# Mutating an antibody Fv against a Pseudoalteromonas BamE domain protein

The target was an outer membrane protein assembly factor BamE domain-containing protein from an unclassified Pseudoalteromonas.

Target sequence: MKKFLLFVFLIIPTLTNASETEELKRLVISLNQHVVNLEKRVAELEQQIKSKPTNITIEKAAWRKLKRGMSFSQVRAILGEPKKIVAGYATYWYYSSQLYSSRVSFNNYEKVSGWDEPN

Starting Fv, with the heavy chain (HC) and light chain (LC) each numbered sequentially: VH: QVQLVESGGGVVQPGRSLRLSCAASGFTFSKYSMHWVRQAPGKGLEWVAIIMNKRGQKYYADSVKGRFTISRDNSKNTLHLQMNSLRAEDTAIYYCARESNSPDNPNGPMAMDVWGQGTTVTVSS VL: QSVLTQPPSVSEAPRQRVTISCSGSSSNIGPDDVNWYQQFPGKAPKLLIYYNDERPSGVSDRFSGSKSGTSASLAISGLQSEDEAYYYCAAWDPIIQSWVFGGGTKLTVL

All structures and binding outcomes here were predicted by computation, and none was measured.

## 1. HC Y59F, LC S26L and LC Y51L

The first mutant combined HC Y59F, LC S26L and LC Y51L. In CDR-H2, Y59 lay against target G88 and Y89 and hydrogen-bonded to the Y89 backbone. In CDR-L1, S26 touched target Y100 and made a backbone hydrogen bond to R103, while Y51 in CDR-L2 rested on target R68 and S113.

In the prediction, this mutant looked like a wash, and the starting design remained the incumbent. HC F59 and LC L26 kept their packing without the hydrogen bonds, and LC L51 still met target R68, suggesting that the lost contacts contributed little.

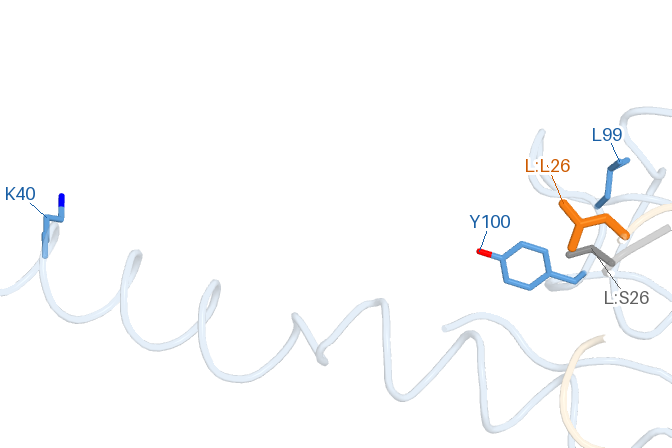
LC S26L near target K40, L99 and Y100, with the old side chain gray, the new one orange and target residues blue. Dashes in these pictures mark polar contacts in a single prediction; the description keeps to bonds found in a majority of the models.

## 2. HC M110E

HC M110E replaced a CDR-H3 methionine that nestled against target Y89, A90, N107 and N108.

Compared with the incumbent, it produced far weaker predicted binding. The glutamate hydrogen-bonded to the target N108 backbone but left A90, and the backbone bond from HC G108 to target N107 disappeared. Stripping water from a carboxylate among these uncharged residues was probably costly.

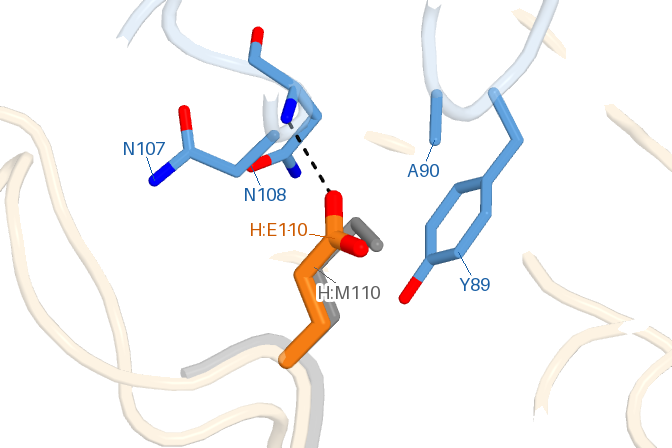
HC M110E with target Y89, A90, N107 and N108.

## 3. HC N107S, LC I29W and LC E54Q

HC N107S altered a CDR-H3 residue that only grazed target G69, N107 and K111. LC I29W changed a residue whose backbone bonded to target R103, and LC E54Q neutralized a salt-bridge partner of target R68.

The predicted effect was that binding became neither stronger nor weaker. HC S107 stayed peripheral, LC W29 kept the backbone bond and reached target Y100, and the salt bridge vanished. Either that bridge mattered little or the new packing offset its loss.

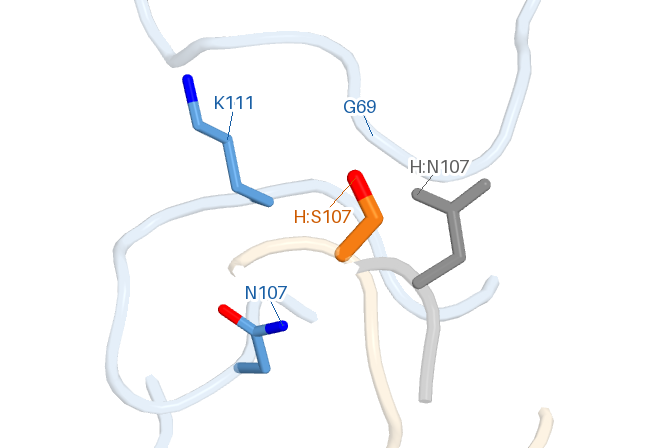
HC N107S beside target G69, N107 and K111.

## 4. HC P106Y, LC P94M and LC W99Q

HC P106Y replaced a CDR-H3 proline that sat on target Y109 and bonded through its backbone to target N107. In CDR-L3, LC P94M and LC W99Q changed residues lying against target Y92 and Y89, respectively.

If made together, these mutations were expected to compromise binding severely. HC Y106 turned toward target G69 and K111, and LC M94 retained Y92, but LC Q99 made no lasting contact. Reduced packing on target Y89 and Y109 was a plausible cause, though no mutation was isolated.

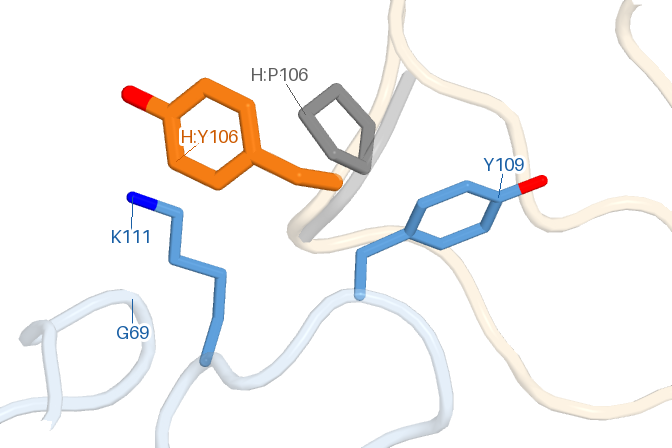
HC P106Y with target G69, Y109 and K111.

## 5. HC P106D, LC S26K and LC Y51R

HC P106D, LC S26K and LC Y51R placed charges where the old residues had packed against target Y109, Y100, and R68 with S113, respectively.

With these applied, predicted binding fell sharply. LC K26 preserved the serine's contacts, but HC D106 and LC R51 only skimmed the target. The pose shifted, and HC N53, N101 and P103 lost contacts with the target N108–Y109 loop. Removing the proline may have loosened CDR-H3, and LC R51 may have repelled target R68.

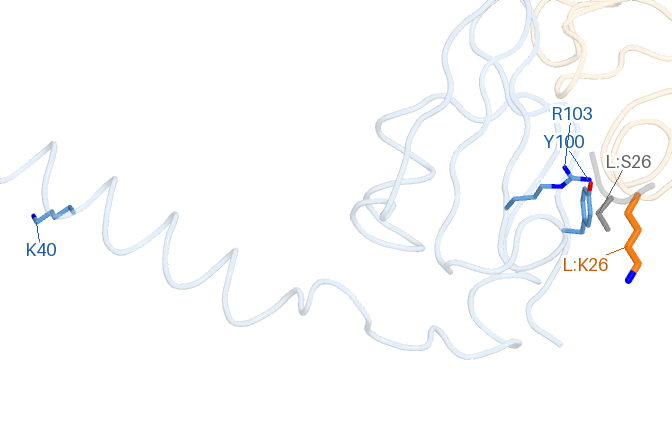
LC S26K near target K40, Y100 and R103.

## 6. HC K58T, HC Y59F and LC S26A

HC K58T changed a CDR-H2 residue with no persistent target contact. It accompanied HC Y59F, at the tyrosine over target G88 and Y89, and LC S26A, at the serine beside target Y100 and R103.

The mutant looked level with the incumbent in the model. HC T58 remained uninvolved, and LC A26 kept the serine's contacts while adding target L99. HC F59 again packed without a hydrogen bond, suggesting that the hydroxyl was dispensable.

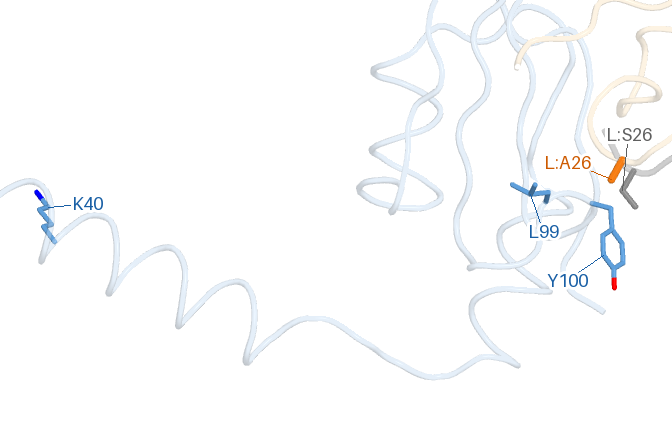
LC S26A near target K40, L99 and Y100.

## 7. HC M52Q, LC S27Y and LC W92A

HC M52Q replaced a CDR-H2 methionine touching target Y89 and N108. LC S27Y enlarged a residue with no regular contact, and LC W92A truncated a CDR-L3 tryptophan lying on target Y89 and Y92.

Relative to the incumbent, the combination gave looser modelled binding. LC Y27 reached target L99 and Y100, but HC Q52 made only glancing contact and LC A92 fell out of reach. The gain at the edge apparently could not repay the nonpolar packing lost around target Y89.

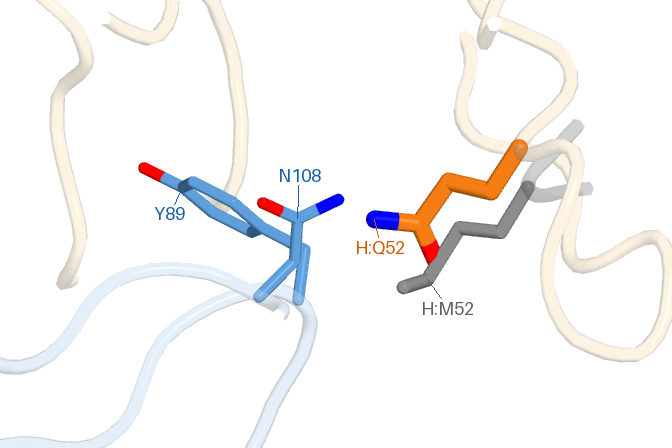
HC M52Q with target Y89 and N108.

## 8. LC D32E

LC D32E lengthened a CDR-L1 aspartate that formed a salt bridge with target R68 and lay against G114.

The likely effect, as computed, was weaker binding. The glutamate paired with target R103 instead and touched Y92, while LC W92 lost its contact with that tyrosine. The longer charged side chain perhaps suited this face of the target's strands poorly, even with a new partner.

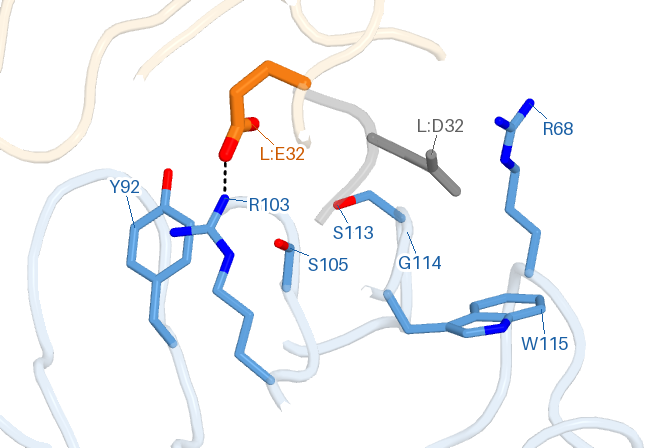
LC D32E among target R68, Y92, R103, S105 and G114.

## 9. HC M110G, LC S27N and LC P31S

HC M110G removed the side chain contacting target Y89, A90, N107 and N108, and LC S27N changed a noncontacting serine. LC P31S replaced a proline spread across target R103, S105 and G114 to D116.

Had these been adopted, predicted binding would have been greatly compromised. HC G110 and LC N27 hardly met the target, and LC S31 offered only backbone hydrogen bonds to target R103 and S105. Packing had been stripped from both chains, and either loss could have been responsible.

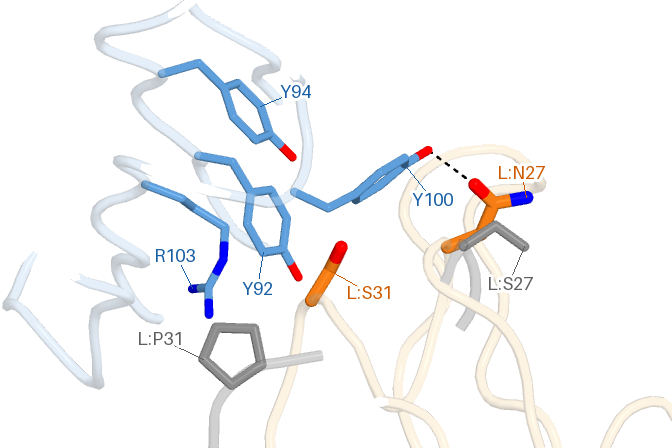
LC P31S and S27N near target Y92, Y100 and R103, with the old binder laid onto the new pose.

## 10. LC Y51Q

LC Y51Q replaced the ring resting on target R68 and S113 with an amide.

With this mutation, computed binding stayed about flat. The glutamine merely brushed target R68, and small contacts came and went elsewhere. Like the leucine in mutant 1, it suggested that this position did not need an aromatic ring.

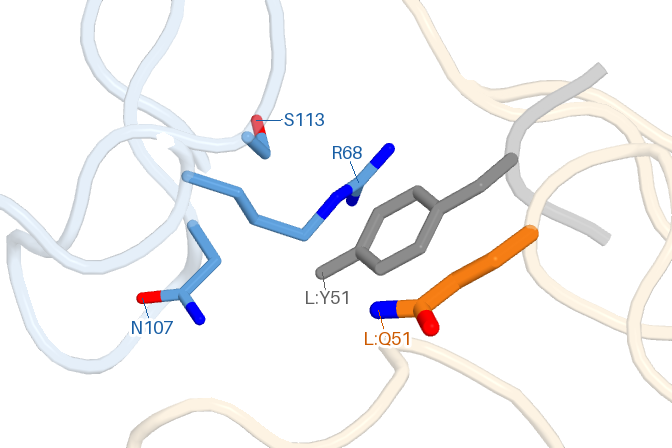
LC Y51Q with target R68, N107 and S113.

## 11. HC S102L, LC D32T and LC I95Q

HC S102L altered a CDR-H3 residue at the fringe of target Y109, and LC I95Q a CDR-L3 residue without stable contact. LC D32T replaced the aspartate engaging target R68 and G114.

The prediction made this mutant look like a step backward. HC L102 and LC Q95 were marginal to the interface, and LC T32 touched only target Y92. The short threonine may have surrendered the salt bridge without adding enough packing, although it was not tested alone.

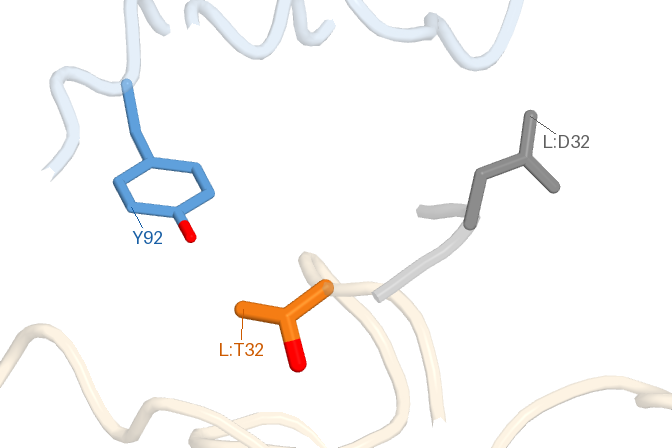
LC D32T beside target Y92, with the old binder laid onto the new pose.

## 12. HC M110Y

HC M110Y put an aromatic ring in place of the methionine lodged among target Y89, A90, N107 and N108.

Set against the incumbent, it produced weaker predicted binding. The tyrosine retained target Y89 and N107 but lost A90 and N108, and HC G108 no longer bonded to target N107. A broad, rigid ring probably fitted this niche less well than a slim, flexible chain.

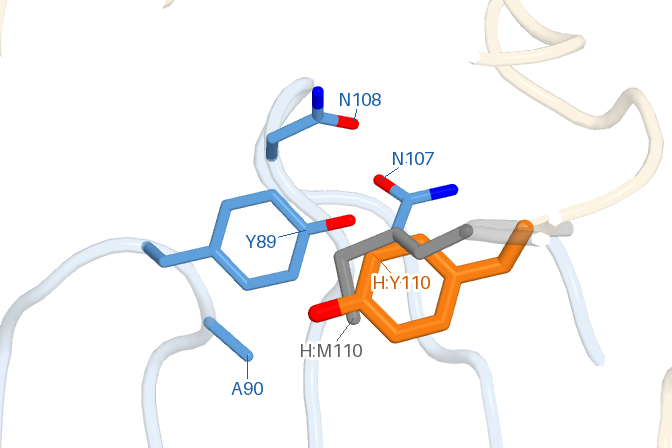
HC M110Y with target Y89, A90, N107 and N108.

## 13. HC S102G, LC I29P and LC P31T

HC S102G trimmed the serine near target Y109. LC I29P changed the residue bonded through its backbone to target R103, and LC P31T replaced the proline covering target R103, S105 and G114 to D116.

The expected effect was that binding weakened. HC G102 remained peripheral, LC P29 disengaged, and LC T31 moved to target Y100. Because proline restricts the backbone, removing one and inserting another may have reshaped CDR-L1 and drawn it off the target's strands.

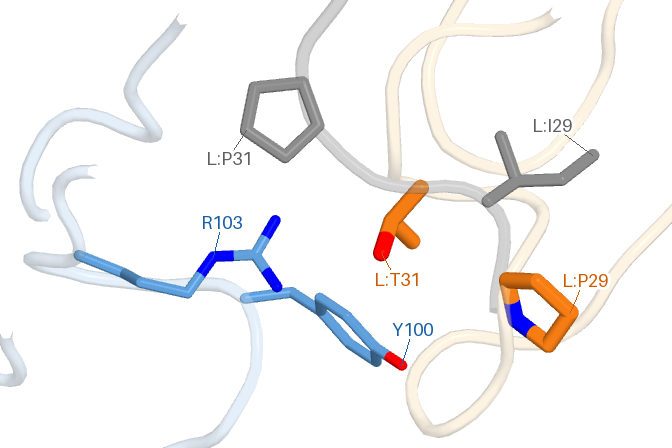
LC P31T and I29P near target Y100 and R103, with the old binder laid onto the new pose.

## 14. LC G30R

LC G30R added a long, positive side chain where a CDR-L1 glycine had scarcely reached target R103 and D116.

If made, it would have left predicted binding essentially untouched. The arginine lay against target D116 and formed a salt bridge with it. The contacts did not explain why this brought no gain.

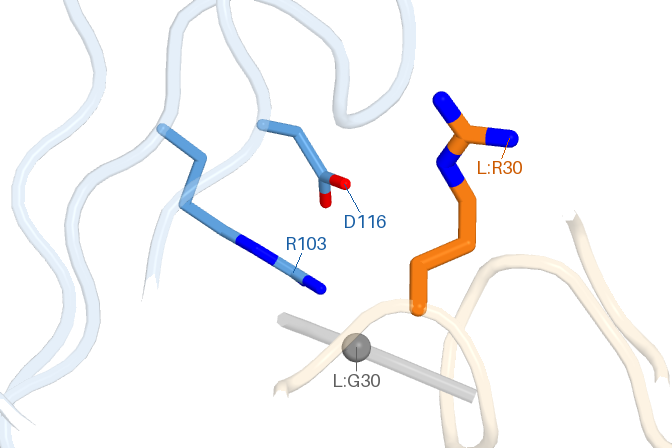
LC G30R with target R103 and D116.

## 15. LC D32L

LC D32L exchanged the aspartate at target R68 and G114 for a nonpolar side chain of similar shape.

When it was applied, predicted binding went up, and this mutant became the incumbent. The leucine gave up the salt bridge but settled against target Y92, R103, S105, G114 and W115. Its neighbor LC D33 gained a hydrogen bond to target S105 and contact with S113. Since glutamate and threonine had not helped, broad nonpolar coverage of these strands was the likely advantage.

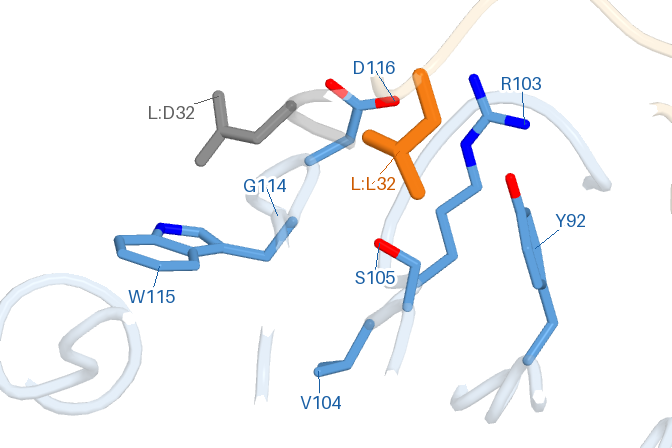
LC D32L with target Y92, R103, S105, G114 and W115, the old binder laid onto the new pose.

## 16. HC M110N, LC S26G and LC I29F

HC M110N, LC S26G and LC I29F were added to the LC D32L incumbent. There, HC M110 still contacted target Y89, A90, N107 and N108, LC S26 just grazed target Y100, and the LC I29 backbone bonded to Y100.

In the model, this mutant looked like an improvement, and it became the incumbent. LC G26 had no lasting contact, and LC F29 kept the backbone bond. HC N110 lay against target Y89 and N107 and hydrogen-bonded to the N108 backbone. Glutamate had made the same contacts, so the compact, neutral amide may have supplied them without the cost of a charge. The gain could not, however, be assigned to any one mutation.

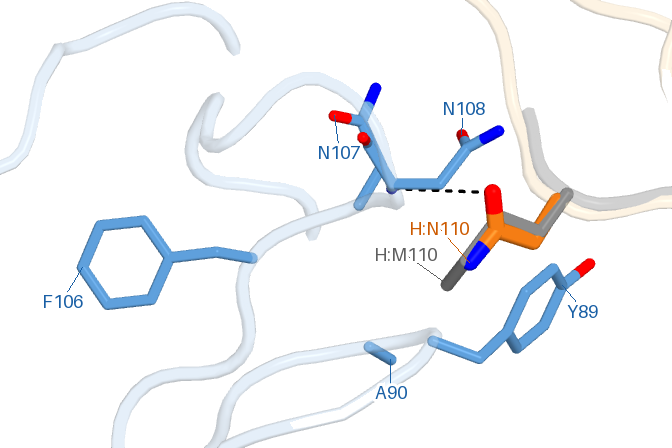
HC M110N with target Y89, A90, N107 and N108.

## What the predictions favored

The best design carried LC D32L, HC M110N, LC S26G and LC I29F, and was predicted to bind far better than the starting Fv.

Final sequence: VH: QVQLVESGGGVVQPGRSLRLSCAASGFTFSKYSMHWVRQAPGKGLEWVAIIMNKRGQKYYADSVKGRFTISRDNSKNTLHLQMNSLRAEDTAIYYCARESNSPDNPNGPNAMDVWGQGTTVTVSS VL: QSVLTQPPSVSEAPRQRVTISCSGSGSNFGPLDVNWYQQFPGKAPKLLIYYNDERPSGVSDRFSGSKSGTSASLAISGLQSEDEAYYYCAAWDPIIQSWVFGGGTKLTVL

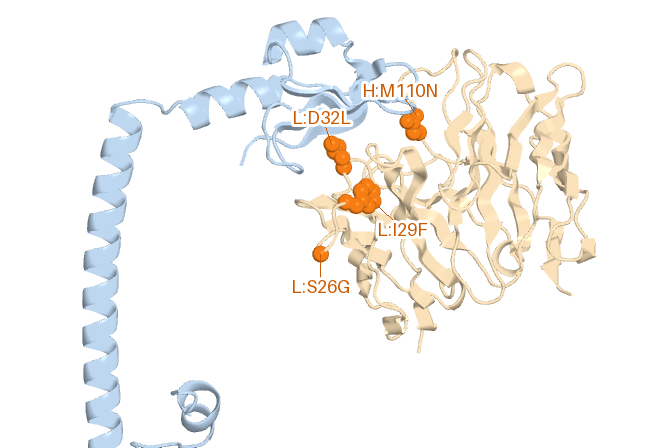
The whole final complex, with the target pale blue, the binder pale orange and side chains differing from the start as orange spheres.

The predictions favored enclosing target Y89 with nonpolar and aromatic side chains at HC I50, M52 and Y59 and LC W92 and W99. They also favored keeping HC P106, which, with HC N53, N101 and P103, held the target N107–Y109 segment. HC position 110 appeared to suit a slim, uncharged residue such as methionine or asparagine.

On the target's strands around Y92, S105 and W115, the clearest isolated gain came from leucine at LC position 32, with LC P31 retained beside it. LC positions 26 and 30 were permissive, and position 51 tolerated neutral replacements. Salt bridges were an unreliable guide, since adding one brought no predicted benefit and the best design had given one up.

The predictions argued against glutamate or tyrosine at HC position 110 and glutamate at LC position 32. With less certainty, because these mutations came in groups, they also disfavored glycine at HC position 110, threonine at LC position 32, replacing HC P106 or LC P31, and thinning the packing around target Y89.